# Mutational analysis of a nanobody designed against bat uteroglobin

The starting design was a nanobody that sat against a largely helical face of uteroglobin from Microchiroptera. All structures and binding effects described here were computed, not measured.

Target sequence: MKLALSLLLVTLALCCSDANAKTCPALQNEARAFLLDIKPLFHSILKTFPAPEPAYHSTMAVKYCVDRMSFSNRHKIYDVVEAIVDKCNE

Starting nanobody sequence: QVQLQESGGGLVQAGGSLRLSCAASGSISSDNDMGWYRQAPGKQRELVAAIDDDGNTAYANSVKGRFTISRDNAANTVYLQMNSLKPEDTAVYYCNVDLFRTPFRFTEYWGQGTQVTVSS

The predicted pose of the binder on its target:
Amino acid sequence: MKLALSLLLVTLALCCSDANAKTCPALQNEARAFLLDIKPLFHSILKTFPAPEPAYHSTMAVKYCVDRMSFSNRHKIYDVVEAIVDKCNE
Amino acid sequence: QVQLQESGGGLVQAGGSLRLSCAASGSISSDNDMGWYRQAPGKQRELVAAIDDDGNTAYANSVKGRFTISRDNAANTVYLQMNSLKPEDTAVYYCNVDLFRTPFRFTEYWGQGTQVTVSS
Repeated sequence: MKLALSLLLVTLALCCSDANAKTCPALQNEARAFLLDIKPLFHSILKTFPAPEPAYHSTMAVKYCVDRMSFSNRHKIYDVVEAIVDKCNE
Repeated sequence: QVQLQESGGGLVQAGGSLRLSCAASGSISSDNDMGWYRQAPGKQRELVAAIDDDGNTAYANSVKGRFTISRDNAANTVYLQMNSLKPEDTAVYYCNVDLFRTPFRFTEYWGQGTQVTVSS
């Protein structure tokens, strides 16, 4: 729980550099990339959000740690994220 | 510390094929990811395809089914087979290698780029 919350907060901080409202699909896409996609795909998505270079590199270090979890566990975490997004869209 | 040399670009007619190669030399750890990006004039650089050290791949939606990324780990070389080329594929294509020198030190390396031009 604390690790997953921390990872979501880092991701949201990078997304929140935009001045305009973000939609649930944009958040869901970023969460999917962080948990389930390979590092270079996540990195390319991360680069679409304006941030200083050290922020990108620190986030990639976190992604390295996330990928040490089994795919099954990462997918279970994403299933929770998806359920939350589905509830928000009701 | 890591040098990247792209080759295989050029001019091709729509519907044609090209194969790009990028050889990496220098100090390369075993935990590295390779990829191809492209940049058309006036546009931002975008991911075309990527492959990790386990062989897992990802593709931009615009190239899925037409482009294939592969790698030769013994040669530290990444390839992009580009089939069914369209004028929209015209861009400078950049080779990329990303690696962790330590678990906490992420480093990006970029090639000089090779021009791909697809004429109608």

Residues are numbered sequentially along each chain, not by an antibody scheme. The binder's Asp33 (CDR1) and Ala50 (CDR2) rested on target Pro40, while Ala58 (CDR2) lay against target Ile38 and Leu41. From the framework, Tyr37 and Leu47 met target Ser44, with Leu47 also reaching target Leu41.

The binder's CDR3 supplied the rest. Phe100 lay against target Lys39, Met60 and Tyr64, Pro103 against target Tyr64, and Phe106 against target His43, His57 and Met60. Asp98 hydrogen-bonded to target His43. Glu108 hydrogen-bonded to both target histidines and formed a salt bridge with target Lys47, although it lay near the like charge of target Glu53. Each candidate was made from, and compared with, the best design so far, termed the parent.

(1) With glutamine in place of Ala58 and arginine in place of Pro103, the binder was predicted to hold the target less firmly. Gln58 kept alanine's contacts and added hydrogen bonds to target Asp37 and the backbone of target Ile38, while binder Asp33 gained a salt bridge to target Lys39. Arg103, however, found no lasting partner. Losing proline's contact with target Tyr64 may have outweighed the polar gains, and neither mutation was kept.

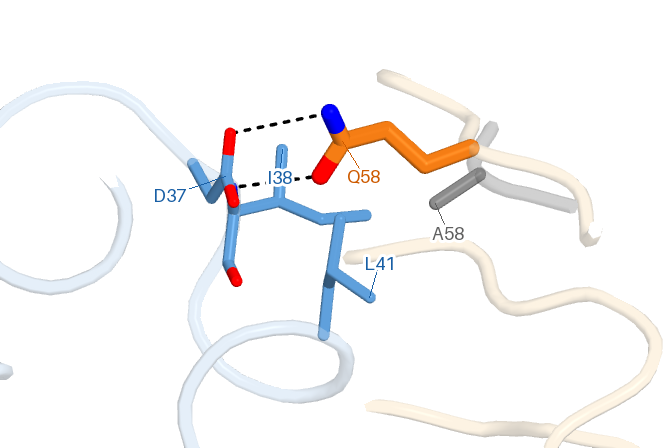
Glutamine (new side chain, orange) in place of Ala58 (old side chain, gray), with target Asp37, Ile38 and Leu41 (blue). Each close-up shows one of several predicted models, with close polar atoms joined by dashes; only those that persist from model to model count as bonds in the text.

(2) This candidate carried tryptophan in place of both Phe100 and Pro103. Predicted affinity improved, and it became the parent. Trp100 retained the contacts with target Lys39, Met60 and Tyr64, while Trp103 spread beyond target Tyr64 to Ala61 and Cys65. Broader nonpolar coverage plausibly compensated for the lost hydrogen bond between binder Asp98 and target His43, although neither tryptophan could be credited separately.

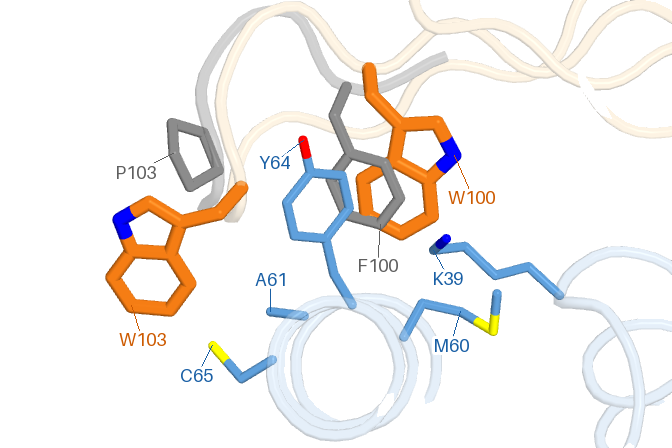
Tryptophan in place of Phe100 and Pro103, with target Lys39, Met60, Ala61, Tyr64 and Cys65.

(3) For glycine in place of Asp33 and proline in place of Asp98, the predicted consequence was much weaker binding. In the parent, Asp33 rested on target Pro40 and Asp98 grazed target His43, but the candidate could not be placed reliably and was discarded. Glycine loosens a backbone and proline restricts it, so either might have distorted the binding loops.

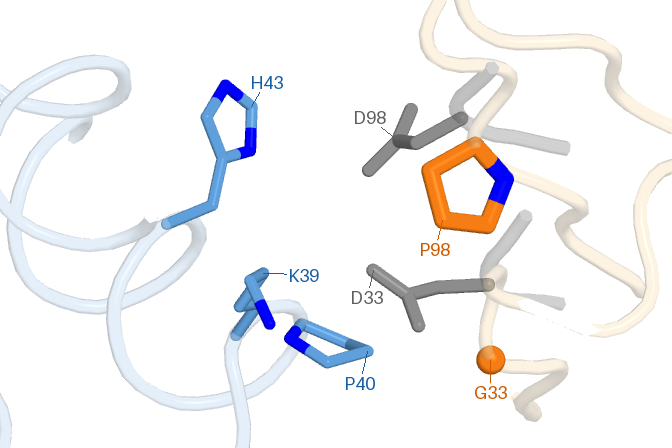
Glycine in place of Asp33 and proline in place of Asp98, with target Lys39, Pro40 and His43.

(4) With arginine in place of Asp31 in CDR1, computed affinity stayed about where it was. The parent's aspartate lay against target Tyr64 and hydrogen-bonded to it, whereas arginine only brushed that residue. Binder Asp98 regained its hydrogen bond to target His43, perhaps offsetting the loss. The parent was retained.

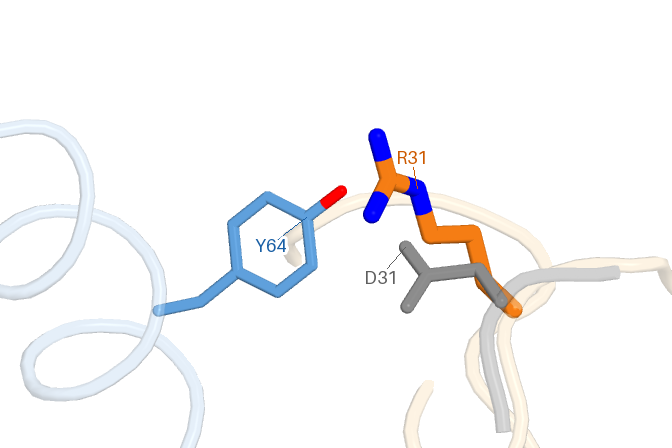
Arginine in place of Asp31, beside target Tyr64.

(5) With phenylalanine in place of Trp103 and leucine in place of Phe106, the modelled binder held the target about as firmly. Phe103 left target Ala61, Tyr64 and Cys65, but the neighbouring binder Phe104 took over all three, suggesting that another ring could cover this patch. Leu106 kept target Met60 while losing His43 and His57. The parent stood.

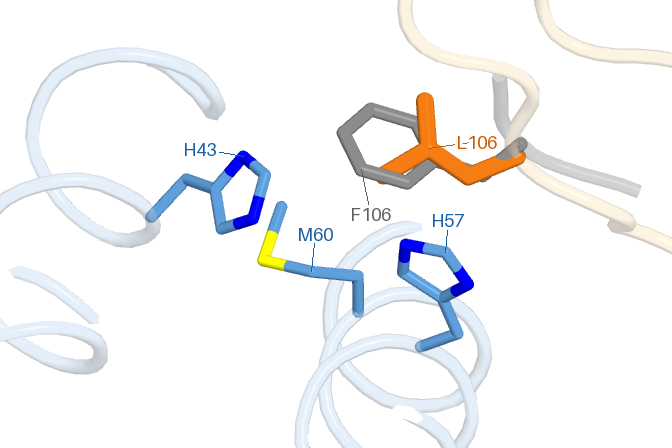
Leucine in place of Phe106, with target His43, His57 and Met60.

(6) Lysine was introduced in place of Phe104 in CDR3. Predicted affinity was essentially maintained. Both side chains only skimmed target Ala61, so there was probably little contact to lose by exchanging a ring for a charge. The mutation was not adopted.

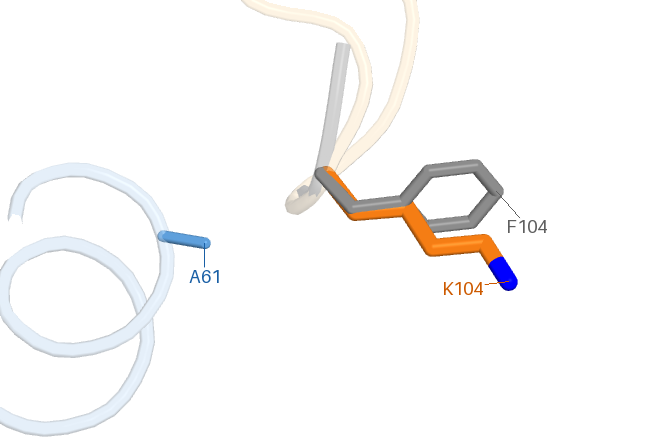
Lysine in place of Phe104, beside target Ala61.

(7) Asparagine in place of Asp31, glutamate in place of Ala50 and lysine in place of Glu108 were examined together, and predicted binding worsened greatly. No dependable arrangement emerged, and the set was dropped. Judging from the parent, Glu50 would have crowded a charge against target Pro40, and Lys108 would have turned attraction to target Lys47 into repulsion. Asn31 might also have altered the hydrogen bond to target Tyr64.

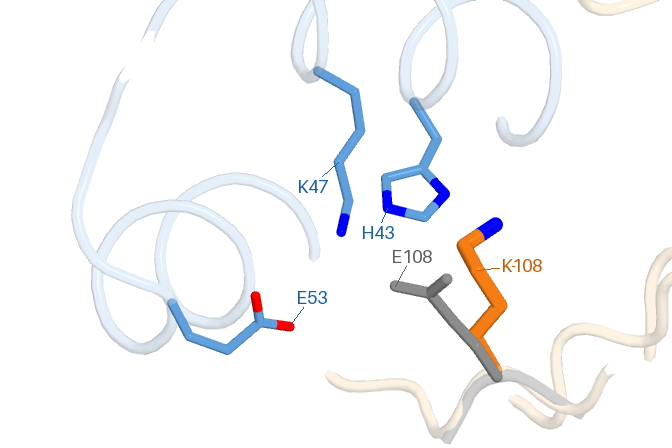
Lysine in place of Glu108, overlaid on the parent's pose, with target His43, Lys47 and Glu53.

(8) With tyrosine in place of Asp31 and arginine in place of Phe104, expected affinity remained much the same. Tyr31 gave up the hydrogen bond to target Tyr64 and only grazed target Lys39, while Arg104 stayed marginal to target Ala61. As in candidate 4, a restored bond between binder Asp98 and target His43 may have compensated. The parent was unchanged.

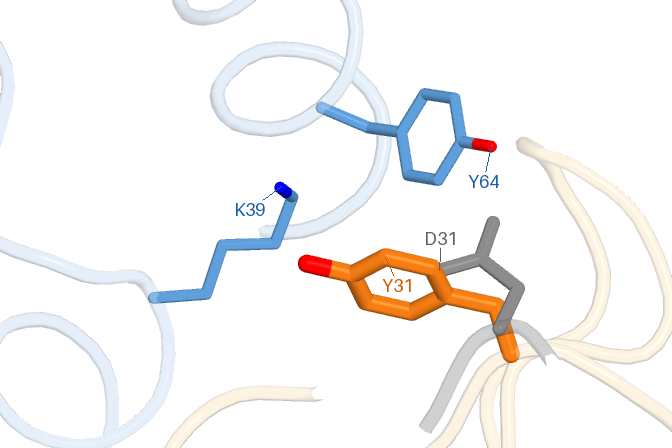
Tyrosine in place of Asp31, with target Lys39 and Tyr64.

(9) With leucine in place of Asp98, the binder was predicted to hold the target more firmly. Aspartate had scarcely reached target His43, whereas leucine settled against both His43 and Pro40, and binder Asp33 gained contact with target Lys39. A nonpolar side chain probably suited these two rings better than a carboxylate, which is costly to remove from water. The gain came even though binder Glu108 lost its interactions with target His43 and Lys47. This candidate became the parent.

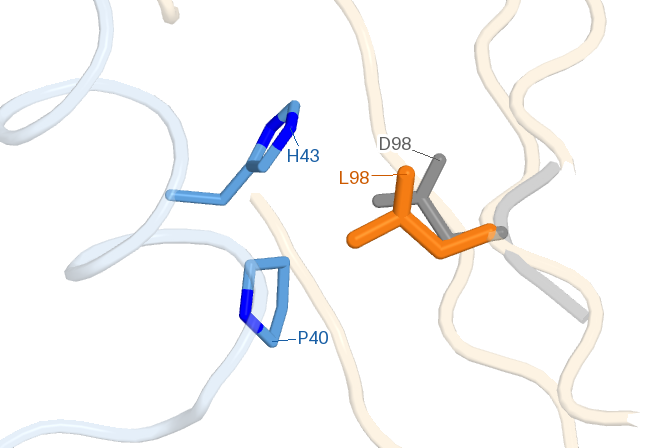
Leucine in place of Asp98, with target Pro40 and His43.

(10) CDR2 received serine in place of Ala50 and phenylalanine in place of Ile51. Predicted affinity worsened sharply. Ser50 still met target Pro40, and Phe51 remained peripheral, brushing target Ile38 and Pro40. Binder Leu98 lost target Pro40, although binder Asp33 gained a salt bridge to target Lys39 and binder Asp52 reached target Ile38. These modest shifts did not explain so large a decline. Both mutations were dropped.

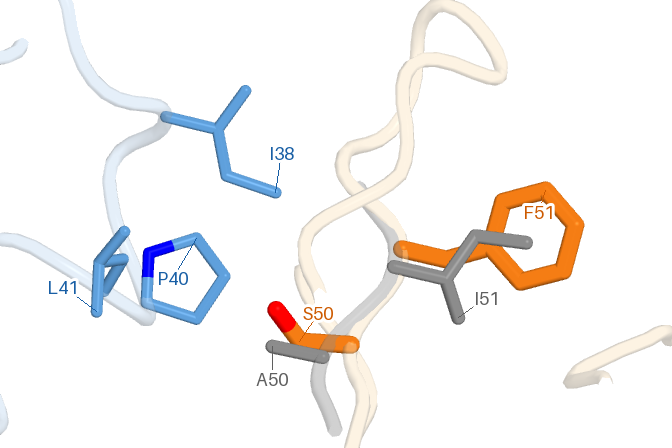
Serine in place of Ala50 and phenylalanine in place of Ile51, with target Ile38, Pro40 and Leu41.

(11) For valine in place of Phe106, the prediction was that binding roughly held. The ring had lain against target His43, His57 and Met60, whereas the shorter valine only skimmed the latter two. The contacts did not explain this tolerance, although it echoed the result with leucine in candidate 5. The parent kept phenylalanine.

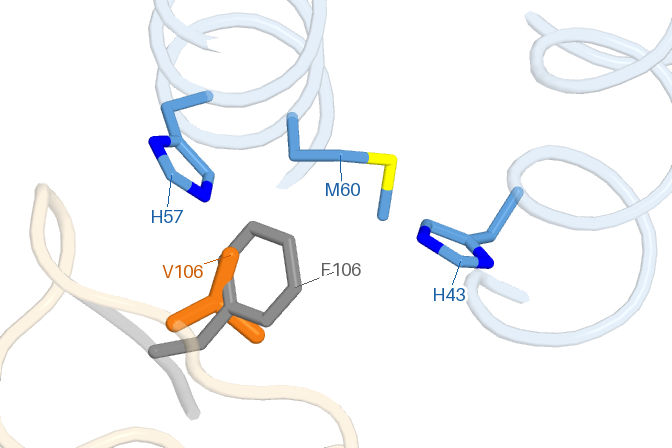
Valine in place of Phe106, with target His43, His57 and Met60.

(12) With tryptophan in place of Asp52 and tyrosine in place of both Trp103 and Phe106, computed affinity fell steeply. No credible complex was obtained, and the parent stood. Asp52 in CDR2 had only grazed target Ile38, and a bulky ring may not have fitted there. Alternatively, the new hydroxyls may have suited the surface around target Met60 and Ala61 poorly.

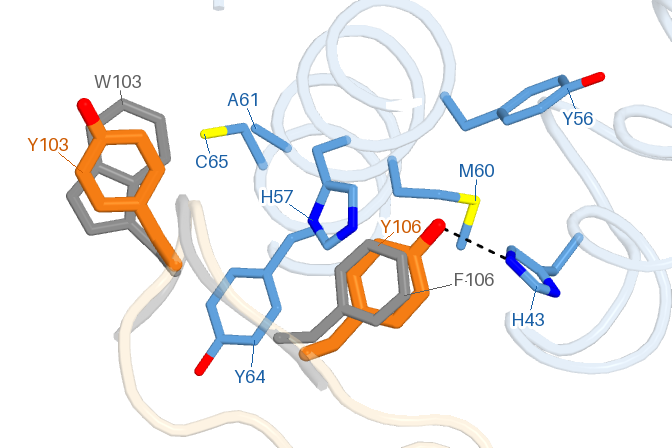
Tyrosine in place of Trp103 and Phe106, with target His43, Tyr56, His57, Met60, Ala61, Tyr64 and Cys65.

(13) With arginine in place of Ala50, leucine in place of Ile51 and tyrosine in place of Trp103, the binder was predicted to hold the target far less firmly. Its position was too uncertain to interpret, and it was discarded. A long, charged arginine may not have fitted where alanine met target Pro40, but its effect could not be separated from the changes near target Ile38 and Tyr64.

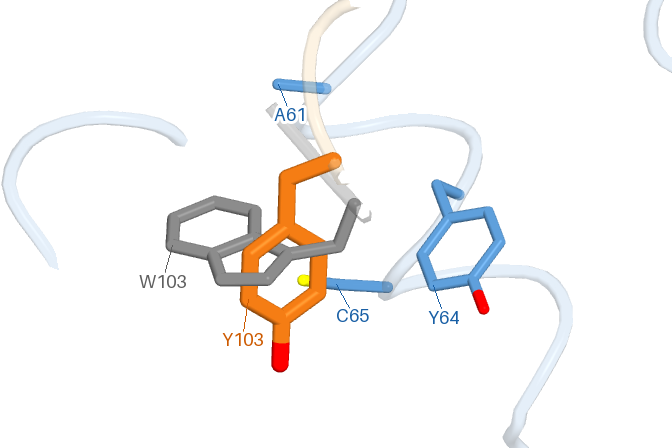
Tyrosine in place of Trp103, with target Ala61, Tyr64 and Cys65.

(14) This candidate combined valine in place of Asp31, tyrosine in place of Asp33 and valine in place of Leu98. Modelled affinity worsened. Val31 lost target Tyr64, Val98 lost target Pro40, binder Trp100 left target Lys39, and binder Trp103 left target Tyr64 and Cys65. These losses apparently outweighed new hydrogen bonds from Tyr33 to target His43 and from the binder's Phe106 backbone to target His57. The parent was retained.

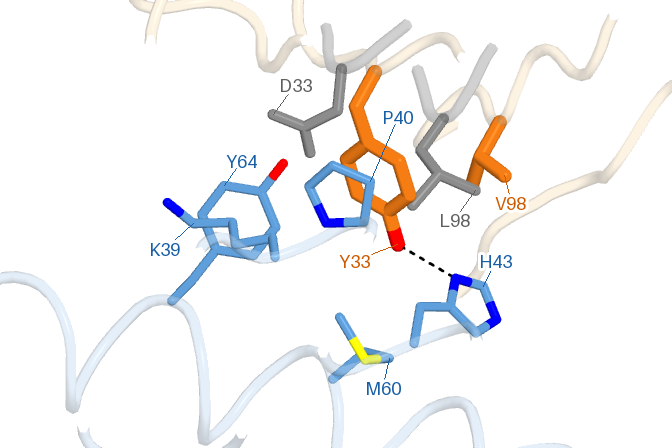
Tyrosine in place of Asp33 and valine in place of Leu98, with target Lys39, Pro40, His43, Met60 and Tyr64.

(15) Glycine in place of Ala58 and tryptophan in place of Leu98 were examined together, and predicted binding held about level. Gly58 largely withdrew from target Ile38 and Leu41, while Trp98 kept target His43 and exchanged Pro40 for Met60. Elsewhere, binder Phe106 traded target His43 for Ala61, and binder Asp33 and Tyr37 lost target Lys39 and Ser44, respectively. The larger ring may have balanced the losses, but neither mutation was adopted.

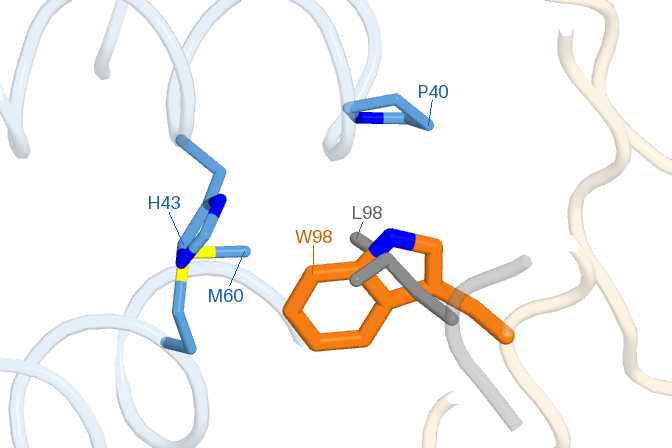
Tryptophan in place of Leu98, with target Pro40, His43 and Met60.

(16) With tryptophan in place of Asp33 and tyrosine in place of Trp103, predicted affinity fell. Trp33 added target Ile38 to its contacts but removed a negative charge beside target Lys39. Tyr103 lost target Ala61 and only brushed Tyr64 and Cys65. Either change could have been responsible, and new hydrogen bonds from binder Trp100 and Glu108 did not rescue the candidate, which was set aside.

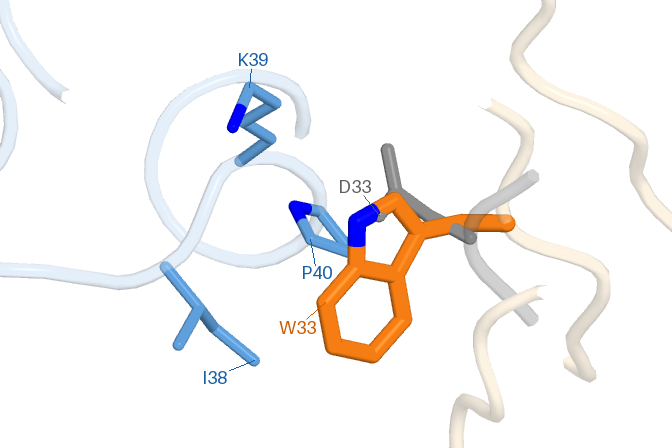
Tryptophan in place of Asp33, with target Ile38, Lys39 and Pro40.

(17) With threonine in place of Asp33, the modelled binder held the target less firmly. Threonine kept target Pro40 but lost Lys39. The decline came despite a backbone hydrogen bond from binder Phe106 to target His57 and a restored salt bridge from binder Glu108 to target Lys47, which again put Glu108 near target Glu53. This single mutation suggested that aspartate's charge was useful beside target Lys39, and the parent kept it.

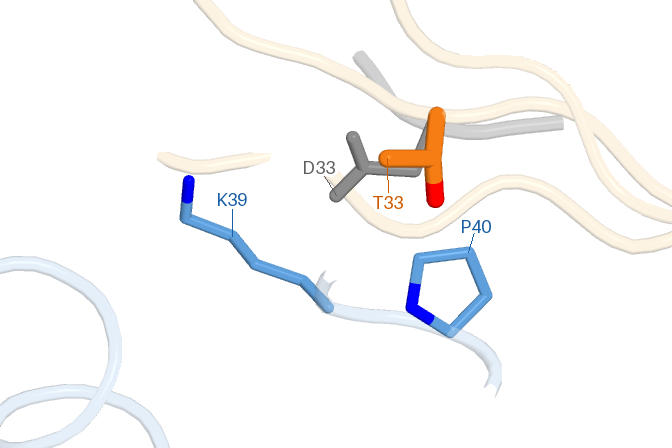
Threonine in place of Asp33, with target Lys39 and Pro40.

(18) Serine was introduced in place of Asp31, and aspartate in place of Phe106. Predicted affinity worsened severely, no trustworthy placement was found, and the parent stood. Other replacements of Asp31 had been tolerated, so the likelier cause was the charge introduced where phenylalanine had covered target Met60, His43 and His57.

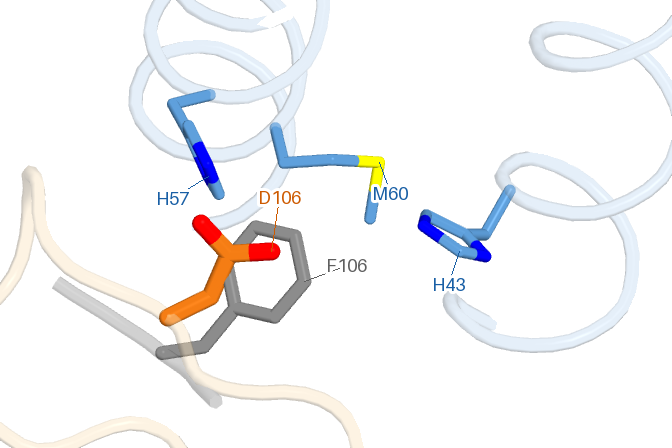
Aspartate in place of Phe106, with target His43, His57 and Met60.

(19) For asparagine in place of Leu99, proline in place of Trp103 and tryptophan in place of Phe106, the predicted consequence was stronger binding. Trp106 left target His43, kept His57 and Met60, and hydrogen-bonded to the His57 backbone, which phenylalanine's ring cannot do. Pro103 covered target Ala61, Tyr64 and Cys65 as tryptophan had, while binder Phe104 gained contact with target Ala61 and a backbone hydrogen bond to target His57. Position 99 had no persistent partner before or after. CDR3 may have seated better as a whole, and all three mutations were kept.

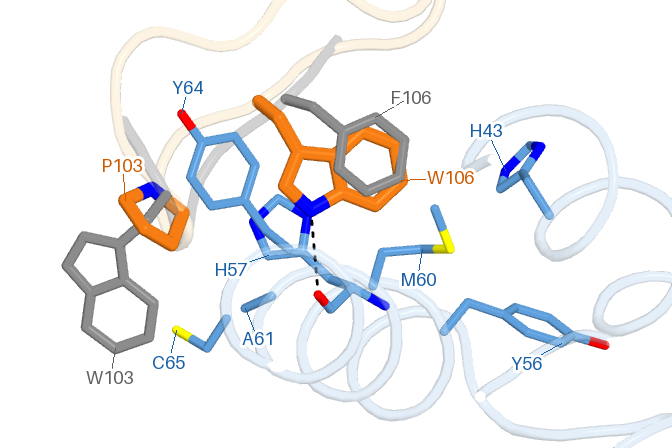
Tryptophan in place of Phe106 and proline in place of Trp103, with target His43, Tyr56, His57, Met60, Ala61, Tyr64 and Cys65.

Candidate 19 was the best design overall, with a confidently modelled interface and far better predicted binding than the start. It differed from the start at Leu98, Asn99, Trp100 and Trp106, position 103 having returned to proline.

Final nanobody sequence: QVQLQESGGGLVQAGGSLRLSCAASGSISSDNDMGWYRQAPGKQRELVAAIDDDGNTAYANSVKGRFTISRDNAANTVYLQMNSLKPEDTAVYYCNVLNWRTPFRWTEYWGQGTQVTVSS

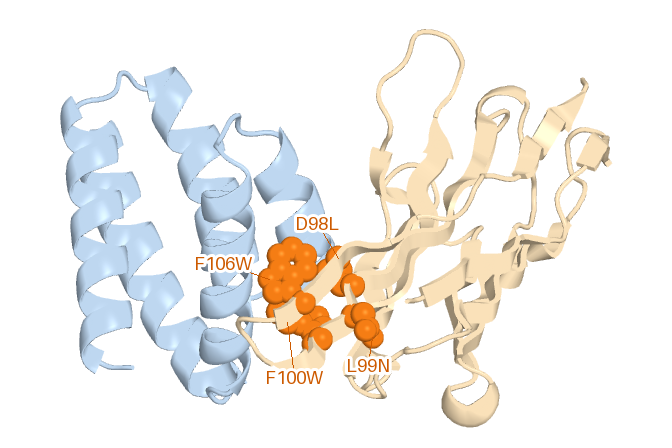
The final complex, with the target pale blue, the binder pale orange and side chains differing from the start as orange spheres.

Taken together, the predictions favored a largely nonpolar CDR3 surface: leucine at binder position 98 against target Pro40 and His43, an aromatic ring at 100 across target Lys39, Met60 and Tyr64, and proline or tryptophan at 103 over target Ala61, Tyr64 and Cys65. Binder position 106 accepted several hydrophobic residues near target Met60, with tryptophan also offering a hydrogen bond. Around this core, they favored keeping binder Asp33 beside target Lys39 and a small Ala50 against target Pro40, while binder positions 31 and 104 tolerated varied side chains.

The clearest change to avoid was replacing binder Asp33. Larger or polar residues at binder position 50, tyrosine or arginine at 103, and aspartate at 106 also appeared only in candidates predicted to bind less well, although always alongside other mutations. Added hydrogen bonds did not reliably improve predicted binding when existing packing was lost.